Substitutions in a nanobody designed against RepA

Target, replication protein RepA from a Candidatus Lokiarchaeota archaeon: MEENRDNQKISAKRVMIKDLKKMEIGSQVQITGFVKGNIEEEKILLDDRTGEITIDIKKLKFPFKTDDLINVFAKVKPTMEGEKKLEAIFFQDMSNLNFDHFQKLYDVKKELTK

Starting nanobody: QVQLQESGGGLVQAGGSLRLSCAASGRTSNLYAMGWFRQAPGKEREFVATIILSSGRTYYTDSVKGRFTISRDNAKNTVYLQMNSLKPDDTAVYYCAAVEVAPEGEEYMSITLYWGQGTQVTVSS

Predicted starting complex, target first:
Amino acid sequence: MEENRDNQKISAKRVMIKDLKKMEIGSQVQITGFVKGNIEEEKILLDDRTGEITIDIKKLKFPFKTDDLINVFAKVKPTMEGEKKLEAIFFQDMSNLNFDHFQKLYDVKKELTK
Amino acid sequence: QVQLQESGGGLVQAGGSLRLSCAASGRTSNLYAMGWFRQAPGKEREFVATIILSSGRTYYTDSVKGRFTISRDNAKNTVYLQMNSLKPDDTAVYYCAAVEVAPEGEEYMSITLYWGQGTQVTVSS
């Protein structure tokens, strides 16, 4: 039997940090925000103007700097304390994004899908 | 939906140079990054170099820094790997890879990884 090459596709739902508690363990999410720090080469701090969150980068190469605008693809995982954490899968440079328009569109779409 | 075609591999003596090319075709408008991996016999495929197509930013594995240079054509559908000061340890099949980041409906984005067929690089002493 041949291996399925399409197994390398990852699909992730766009969310703001304020809405992360609604996401189930095992979900794949994407969060667009500003880099606020790189902690101990294992974690980053991301601020999307609705909150701040630490994302585990698990030794992924992180070529971005403080105040860069990026999109982070991550998996929602449990902590030992029963809370949720994010493990990064992929980073995308978003330096050409109008963040204010992006955020307004997100909020409008959330209202329309109630 | 994206096809990758490598070329430029071959046999070269230690200290020599080779230039690999990778042309992307098909629906390439959502390609985010292209790069190179290599796999020596009996070893896992390892990262070599990548270039972000929108910014031109490059990244290299430590063992090739200063010797290998990744670059792109102005057309942005072809990337090159210039390999200088080649060592026998660089012997491997070199694979082109591309990352597509594309919308999937209204709320999702997908990441798709594409691989080329590989081109053999052999460095003799």
């Amino acid at each position: 039997m041949e291996e399925n090459r399409d197994n390398q596709k990852i699909s992730a739902k766009r969310v703001m940090i304020k809405d992360l508690k609604k996401m189930e363990i095992g979900s794949q999410v994407q969060i667009t925000g500003f880099v606020k720090g790189n902690i101990e080469e294992e974690k980053i701090l991301l601020d999307d103007r609705t909150g701040e969150i630490t994302i585990d980068i698990k030794k992924l190469k992180f070529p971005f700097k403080t105040d860069d605008l990026i999109n982070v693809f991550a998996k929602v995982k449990p902590t030992m304390e029963g809370e949720k954490k994010l493990e990064a899968i992929f980073f995308q440079d978003m330096s050409n994004l109008n963040f204010d328009h992006f955020q307004k569109l997100y909020d409008v779409k959330k209202e329309l899908t109630k | 939906q994206v096809q990758l075609q490598e070329s430029g591999g071959g046999l070269v003596q230690a200290g020599g140079s080779l230039r690999l090319s990778c042309a992307a075709s098909g629906r390439t408008s959502n390609l985010y990054a292209m790069g190179w991996f290599r796999q020596a016999p009996g070893k896992e495929r390892e990262f070599v170099a990548t270039i972000i197509l929108s910014s031109g930013r490059t990244y290299y594995t430590d063992s090739v820094k200063g010797r290998f240079t990744i670059s792109r054509d102005n057309a942005k559908n072809t990337v090159y790997l210039q390999m200088n000061s080649l060592k026998p340890d660089d012997t491997a099949v070199y694979y082109c890879a591309a990352v597509e980041v594309a919308p999937e409906g209204e709320e999702y984005m997908s990441i798709t990884l594409y691989w080329g067929q590989g081109t053999q690089v052999t460095v003799s002493s």

The nanobody's CDR3 runs along the target strand from Lys9 to Arg14 and reaches the target's Phe73 and Phe90, while CDR1 meets Phe90, Gln92 and Asp93. Numbering is sequential along each chain, with no antibody scheme. All structures and outcomes here are model predictions, untested by experiment. Substitutions are always in the binder, and the residues they contact are the target's. Each mutant is compared with the parent, the best design so far.

Problem. What would you anticipate from Tyr32→Asn/Met109→Glu/Ser110→Tyr/Thr112→Tyr? Tyr32 rests on Phe90 and Gln92, Met109 on Gln30 and Phe73, and Ser110 on Lys9; Thr112 grazes Gln8 and Lys9.

Solution. A large predicted decline, with no reliable pose. Losing nonpolar cover on both target phenylalanines may contribute.

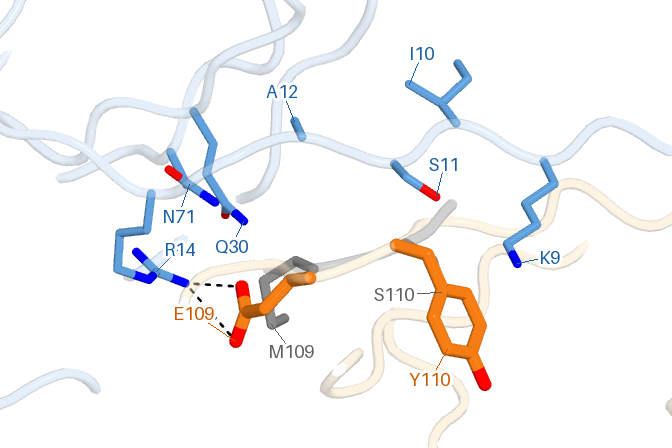
Met109→Glu/Ser110→Tyr near target Lys9, Ala12 and Gln30, with old side chains gray, new ones orange and target residues blue. Throughout, dashed lines are the polar contacts of just the one model drawn; the text goes by what most predictions agree on, which may be fewer bonds.

Problem. How does Met109→Asn/Leu113→Tyr compare with the parent? Met109 also pairs its backbone with Ala12, and Leu113 lies against Gln8.

Solution. It is predicted to bind more tightly and becomes the parent. Asn109 keeps methionine's contacts and hydrogen-bonds to Gln30, while Tyr113 touches the target only lightly. The amide pairing may help, though neither substitution is isolated.

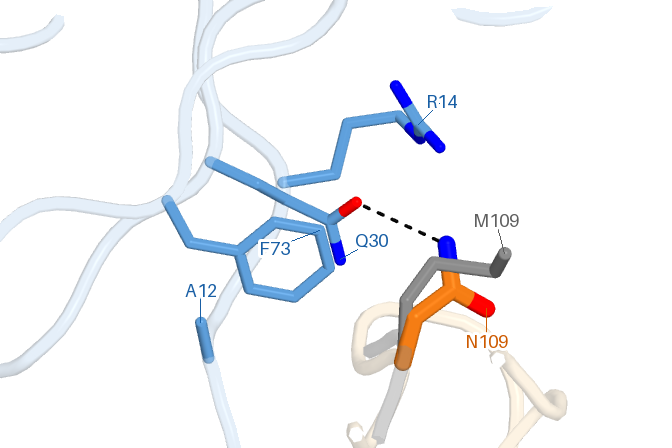
Met109→Asn beside target Ala12, Arg14, Gln30 and Phe73.

Problem. Would Asn109→Asp/Ile111→Glu improve the binder? Asn109 bonds to Gln30; Ile111 pairs its backbone with Ile10 and sits on Phe73 and Phe90.

Solution. Probably not; it looks far worse, and no dependable complex emerges. Burying carboxylates against aromatic rings is a likely cost.

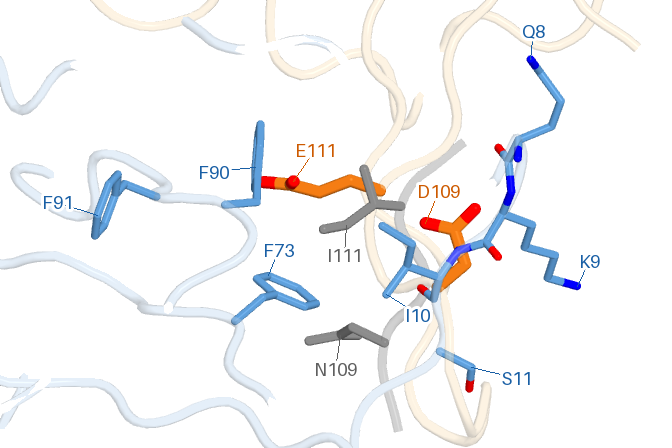
Asn109→Asp/Ile111→Glu overlaid on the parent's pose, with target Ile10, Phe73 and Phe90.

Problem. What should follow from Asn109→Leu/Ser110→His? Asn109 contacts Ala12, Gln30 and Phe73, and Ser110 contacts Lys9 and Ser11.

Solution. A steep predicted decline, without a credible pose. Leucine cannot make the side-chain bond, but neither could the original methionine, so shape or crowding may matter more.

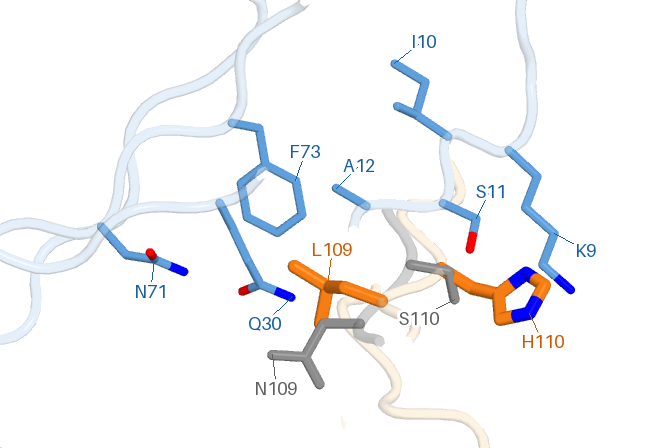
Asn109→Leu/Ser110→His overlaid on the parent's pose, near target Lys9, Ser11 and Gln30.

Problem. How does Tyr108→Leu/Tyr113→His compare? Tyr108 lies on Ala12 and Lys13, while Tyr113 skims Asn7, Gln8, Ile10 and Phe90.

Solution. Predicted binding is weaker. Leu108 keeps both partners and His113 settles against Phe90, so the contacts offer no clear explanation.

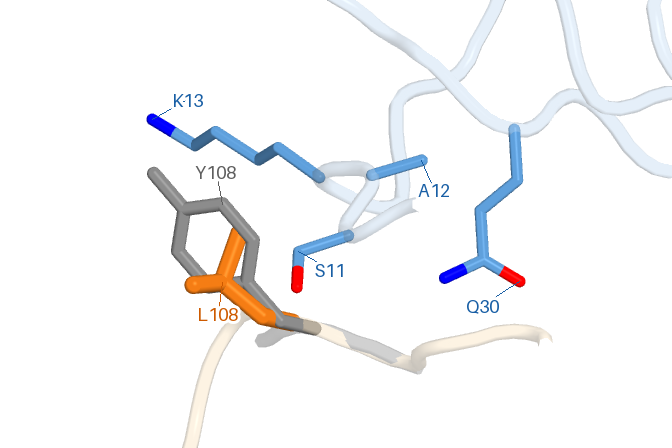
Tyr108→Leu beside target Ala12 and Lys13.

Problem. Would Val99→Ile/Glu107→Asp/Asn109→Gly/Ile111→Leu help? Val99 touches Phe90, Glu107 forms a salt bridge with Lys13, Asn109 bonds to Gln30, and Ile111 covers Phe73 and Phe90.

Solution. Probably not; it looks unchanged, and the parent stays. The salt bridge and Gln30 bond disappear, but Ile99 still meets Phe90 and Leu111 adds packing on Ile10. Backbone bonds to Ile10, Ala12 and Arg14 survive and may provide much of the grip.

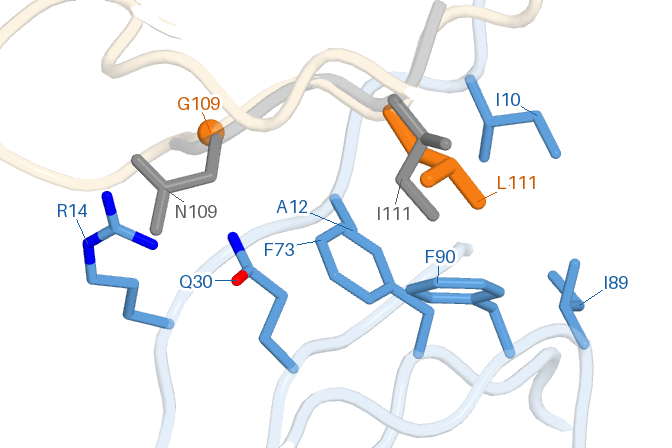
Asn109→Gly/Ile111→Leu with target Ile10, Ala12, Phe73 and Phe90.

Problem. What would you expect of Glu104→Gln/Glu107→Gln/Tyr108→Phe/Ile111→Phe? The glutamates pair with Lys9 and Lys13, Tyr108 rests on Ala12 and Lys13, and Ile111 on Phe73 and Phe90.

Solution. A large predicted decline, with no trustworthy pose. Neutralizing both acids, removing the tyrosine hydroxyl or crowding position 111 could each contribute.

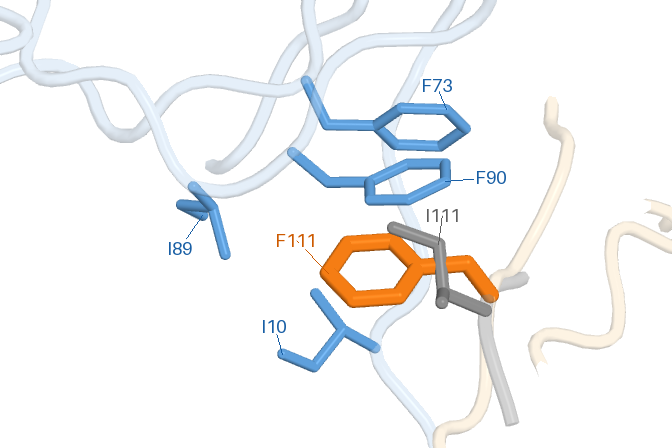
Ile111→Phe among target Ile10, Phe73, Ile89 and Phe90.

Problem. How does Glu106→Asp compare? Glu106 only brushes the target's Lys109.

Solution. It is predicted to bind much as the parent does and is not kept. Asp106 brushes Arg14 instead, suggesting a peripheral position.

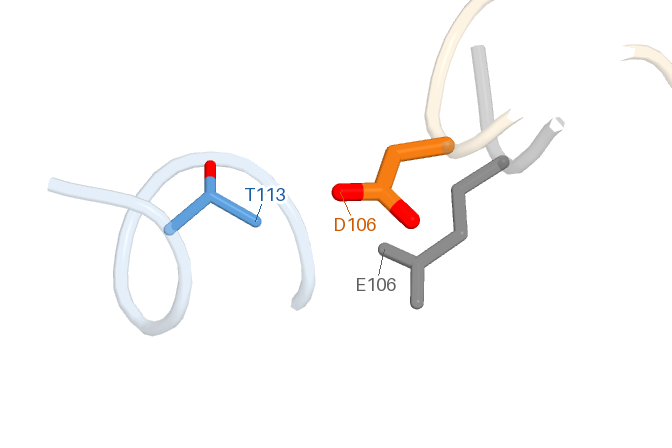
Glu106→Asp with target Thr113.

Problem. Would Ser55→Thr/Tyr108→Trp/Asn109→Ser/Ile111→Asp be an advance? Ser55 grazes Asp93, Tyr108 and Asn109 lie along Ala12, and Ile111 covers Phe73 and Phe90.

Solution. Probably not; it looks far worse, with no convincing placement. An acid at the greasy 111 site is again a suspect, though not isolated.

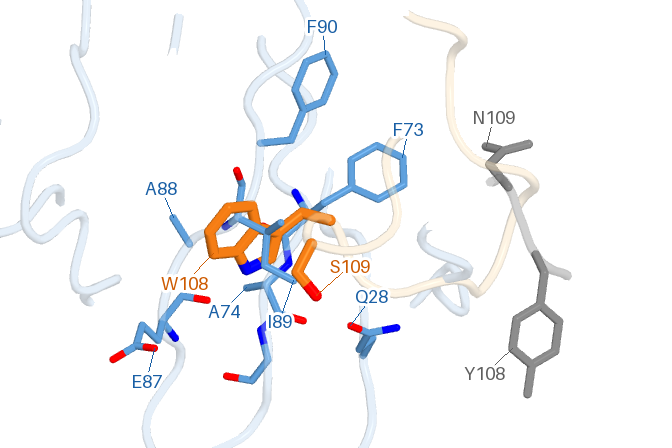
Tyr108→Trp/Asn109→Ser overlaid on the parent's pose, with target Phe73, Ile89 and Phe90.

Problem. What do you anticipate from Val101→Ile? Val101 contacts Phe73, Phe90 and Gln92.

Solution. A predicted improvement, giving a new parent. Ile101 rests on Phe90 and Gln92 and gains no partner; its extra carbon may simply fill the space better.

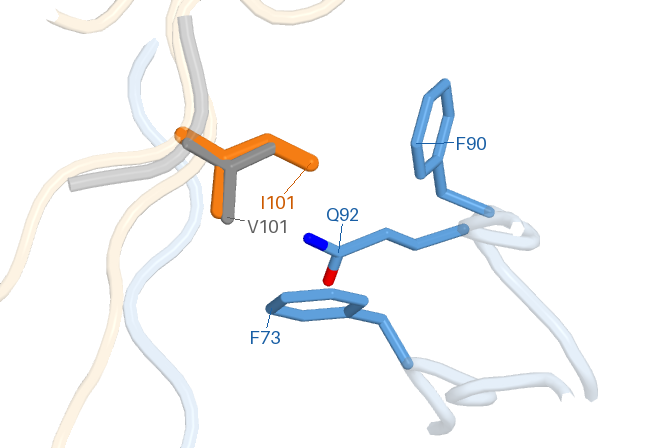
Val101→Ile beside target Phe73, Phe90 and Gln92.

Problem. How does Ser54→Asn/Tyr114→His compare? Ser54 grazes Asn96, and Tyr114 has no lasting contact.

Solution. Predicted binding is about the same, so the parent stands. Asn54 still only grazes Asn96 and His114 stays free, which fits the result.

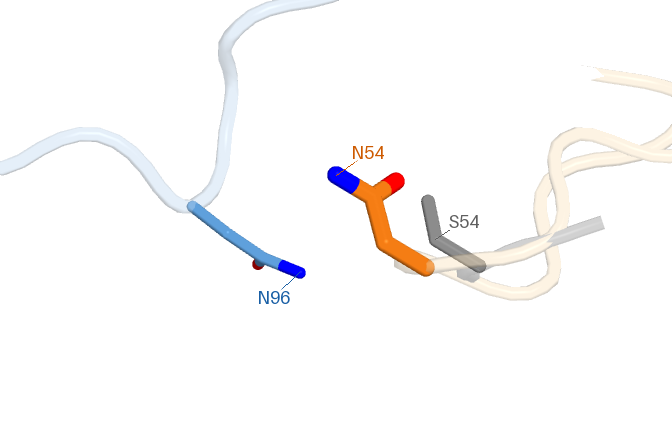
Ser54→Asn near target Asn96.

Problem. Would Ile101→Leu/Tyr108→Gly improve matters? Ile101 meets Phe90 and Gln92, and Tyr108 covers Ala12 and Lys13.

Solution. Probably not; it looks far worse. Leu101 keeps its partners and adds Phe73, whereas Gly108 scarcely reaches the target. The missing ring and a floppier loop are the likelier causes.

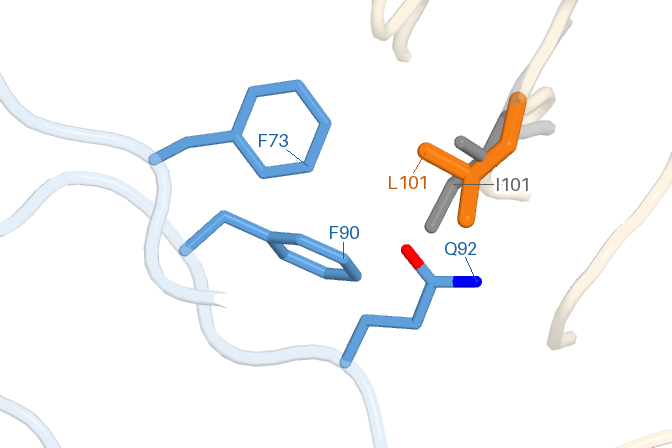
Ile101→Leu beside target Phe73, Phe90 and Gln92.

Problem. What should Ala33→Asn/Ile111→Met do? Ala33 has no stable contact, and Ile111 sits on Phe73 and Phe90.

Solution. Predicted binding improves, and this becomes the parent. Met111 keeps those contacts and also packs against Ile10, while Asn33 skims Phe90. A flexible nonpolar chain may suit this hollow, but the credit cannot be divided.

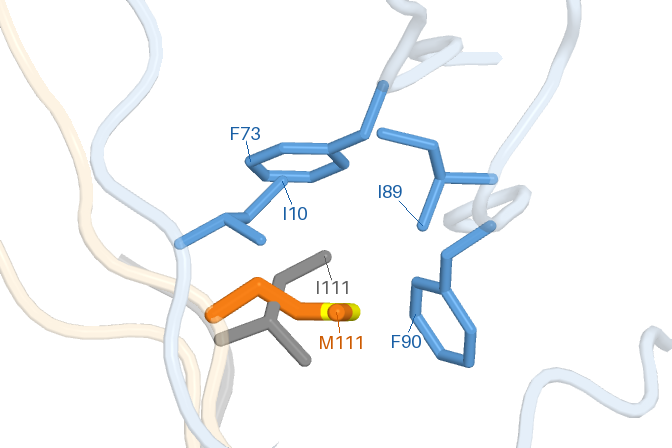
Ile111→Met among target Ile10, Phe73, Ile89 and Phe90.

Problem. How does Tyr108→Glu compare? Tyr108 lies against Ala12 and Lys13.

Solution. It is predicted to bind more weakly. Glu108 touches both, but the binder's Glu107 loses its packing and salt bridge with Lys13. The ring may help hold that lysine in place.

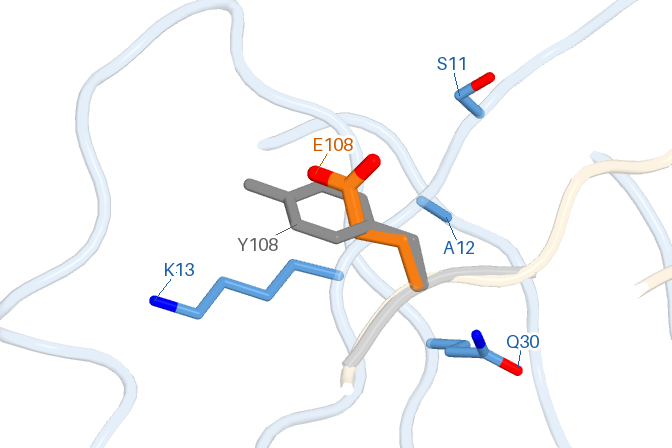
Tyr108→Glu beside target Ala12 and Lys13.

Problem. Would Tyr32→Asn/Ile101→His/Tyr108→Arg/Thr112→Lys help? Tyr32 and Ile101 share Phe90 and Gln92, Tyr108 covers Lys13, and Thr112 touches Lys9.

Solution. Probably not; it looks far worse and has no reliable pose. Positive charges beside target lysines and polar groups on Phe90 are plausible liabilities.

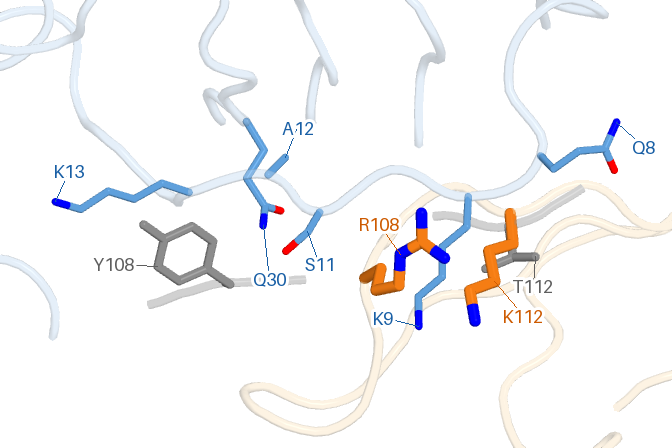
Tyr108→Arg/Thr112→Lys overlaid on the parent's pose, near target Lys9 and Lys13.

Problem. What would you anticipate from Tyr32→Asp/Tyr59→Phe? Tyr32 rests on Phe90 and Gln92 and bonds to the Asp93 backbone; Tyr59 lies on Pro63.

Solution. A predicted decline. Phe59 adds Phe64 and Asp32 hydrogen-bonds to Gln92, but position 32 loses Phe90 and Asp93, probably the greater effect.

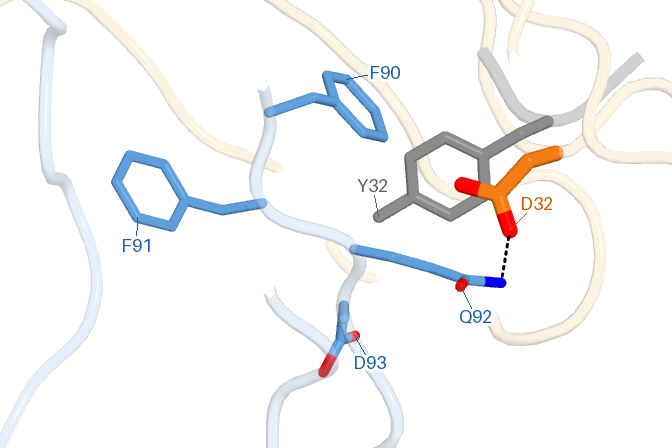
Tyr32→Asp beside target Phe90, Gln92 and Asp93.

Problem. How does Arg57→Lys/Tyr108→Lys compare? Arg57 forms a salt bridge with Asp93, and Tyr108 covers Ala12 and Lys13.

Solution. Predicted binding is much weaker. The pose shifts and neither lysine holds a contact. Repulsion from the target's Lys13 and the lost bridge may both matter.

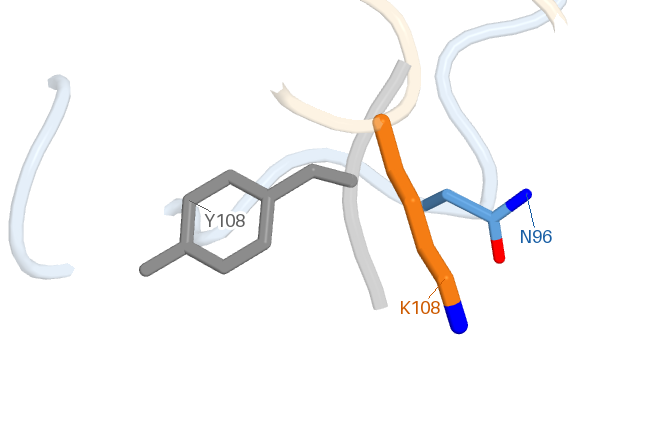
Tyr108→Lys with target Asn96, the parent overlaid on the mutant's pose.

Problem. Would Tyr108→Leu alone improve the binder? Tyr108 again starts on Ala12 and Lys13.

Solution. Probably not; it looks worse. Leu108 touches both, yet the binder's Glu107 loses its bridge to Lys13 and its Asn109 loses a bond to Arg14. As with glutamate, the tyrosine seems to support neighbouring contacts.

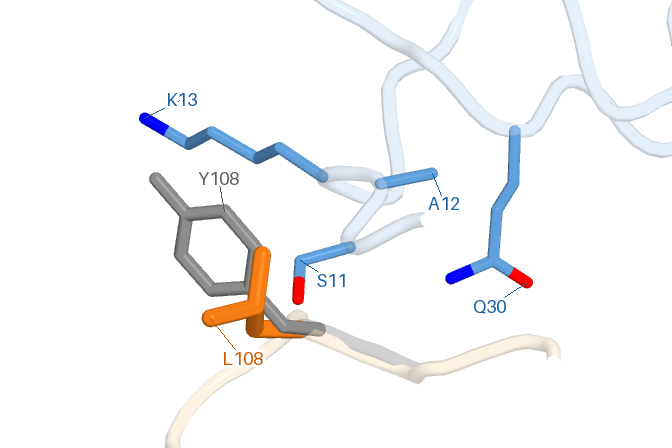
Tyr108→Leu near target Ser11, Ala12 and Lys13.

Problem. What do you expect from Thr58→Ala/Tyr59→Trp/Glu104→Arg/Glu106→Asp? Thr58 has no lasting contact, Tyr59 lies on Pro63, Glu104 bonds to Lys9 and Ser11, and Glu106's backbone bonds to the target's Lys109.

Solution. A predicted improvement, and the mutant is kept. Arg104 and Asp106 give up those bonds, and Ala58 stays free. Trp59 remains on Pro63, while the binder's Arg57 gains Phe64 and a bond to the Pro63 backbone. A better-seated CDR2 may outweigh the losses, though no substitution is isolated.

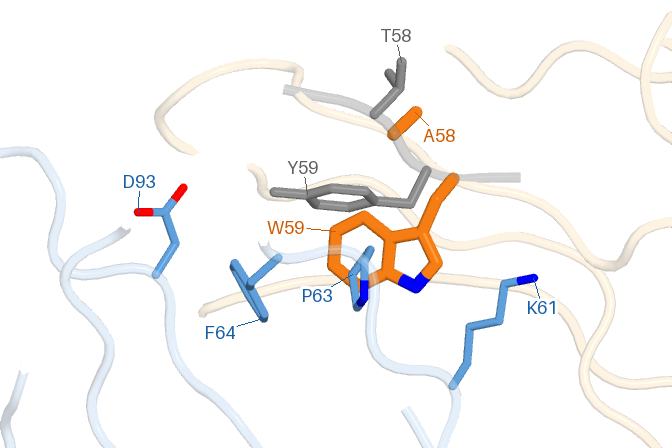
Thr58→Ala/Tyr59→Trp near target Lys61, Pro63 and Phe64.

This last mutant is the best overall, with a confidently modelled interface and predicted binding far better than at the start. It carries Ala33→Asn/Thr58→Ala/Tyr59→Trp/Val101→Ile/Glu104→Arg/Glu106→Asp/Met109→Asn/Ile111→Met/Leu113→Tyr.

Final nanobody: QVQLQESGGGLVQAGGSLRLSCAASGRTSNLYNMGWFRQAPGKEREFVATIILSSGRAWYTDSVKGRFTISRDNAKNTVYLQMNSLKPDDTAVYYCAAVEIAPRGDEYNSMTYYWGQGTQVTVSS

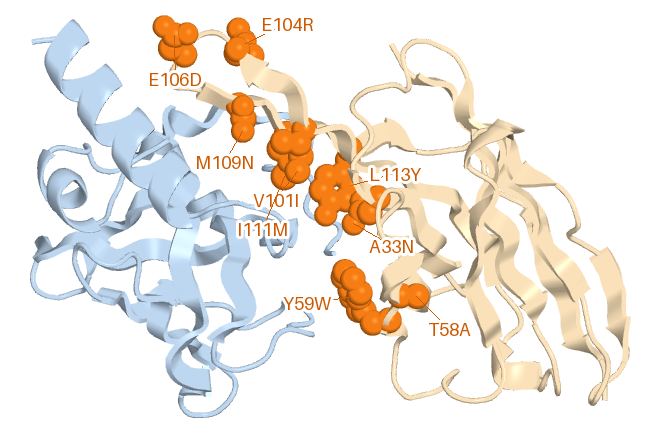
The final complex, target pale blue and binder pale orange, with side chains changed from the start as orange spheres.

The predictions favor a CDR3 that pairs backbone to backbone with target Gln8, Ile10, Ala12 and Arg14. They favor nonpolar cover for the target's Phe73 and Phe90, supplied by binder Tyr32, Val99, Ile101 and an aliphatic chain at 111, methionine in the best design. Binder Tyr108 belongs on Ala12 and Lys13, since every mutant replacing it fares worse. Beside it, an acid at 107 suits Lys13 and asparagine at 109 suits Gln30, although one mutant loses both side-chain bonds without net cost. In CDR2, Arg57 serves target Asp93 and an aromatic residue at 59 covers Pro63.

Binder positions 54, 106 and 114 appear tolerant, and the salt bridge from 104 seems dispensable. Judging from combined mutants, the things to avoid are acids at 109 or 111, small polar residues at 32, and positive charge at 108.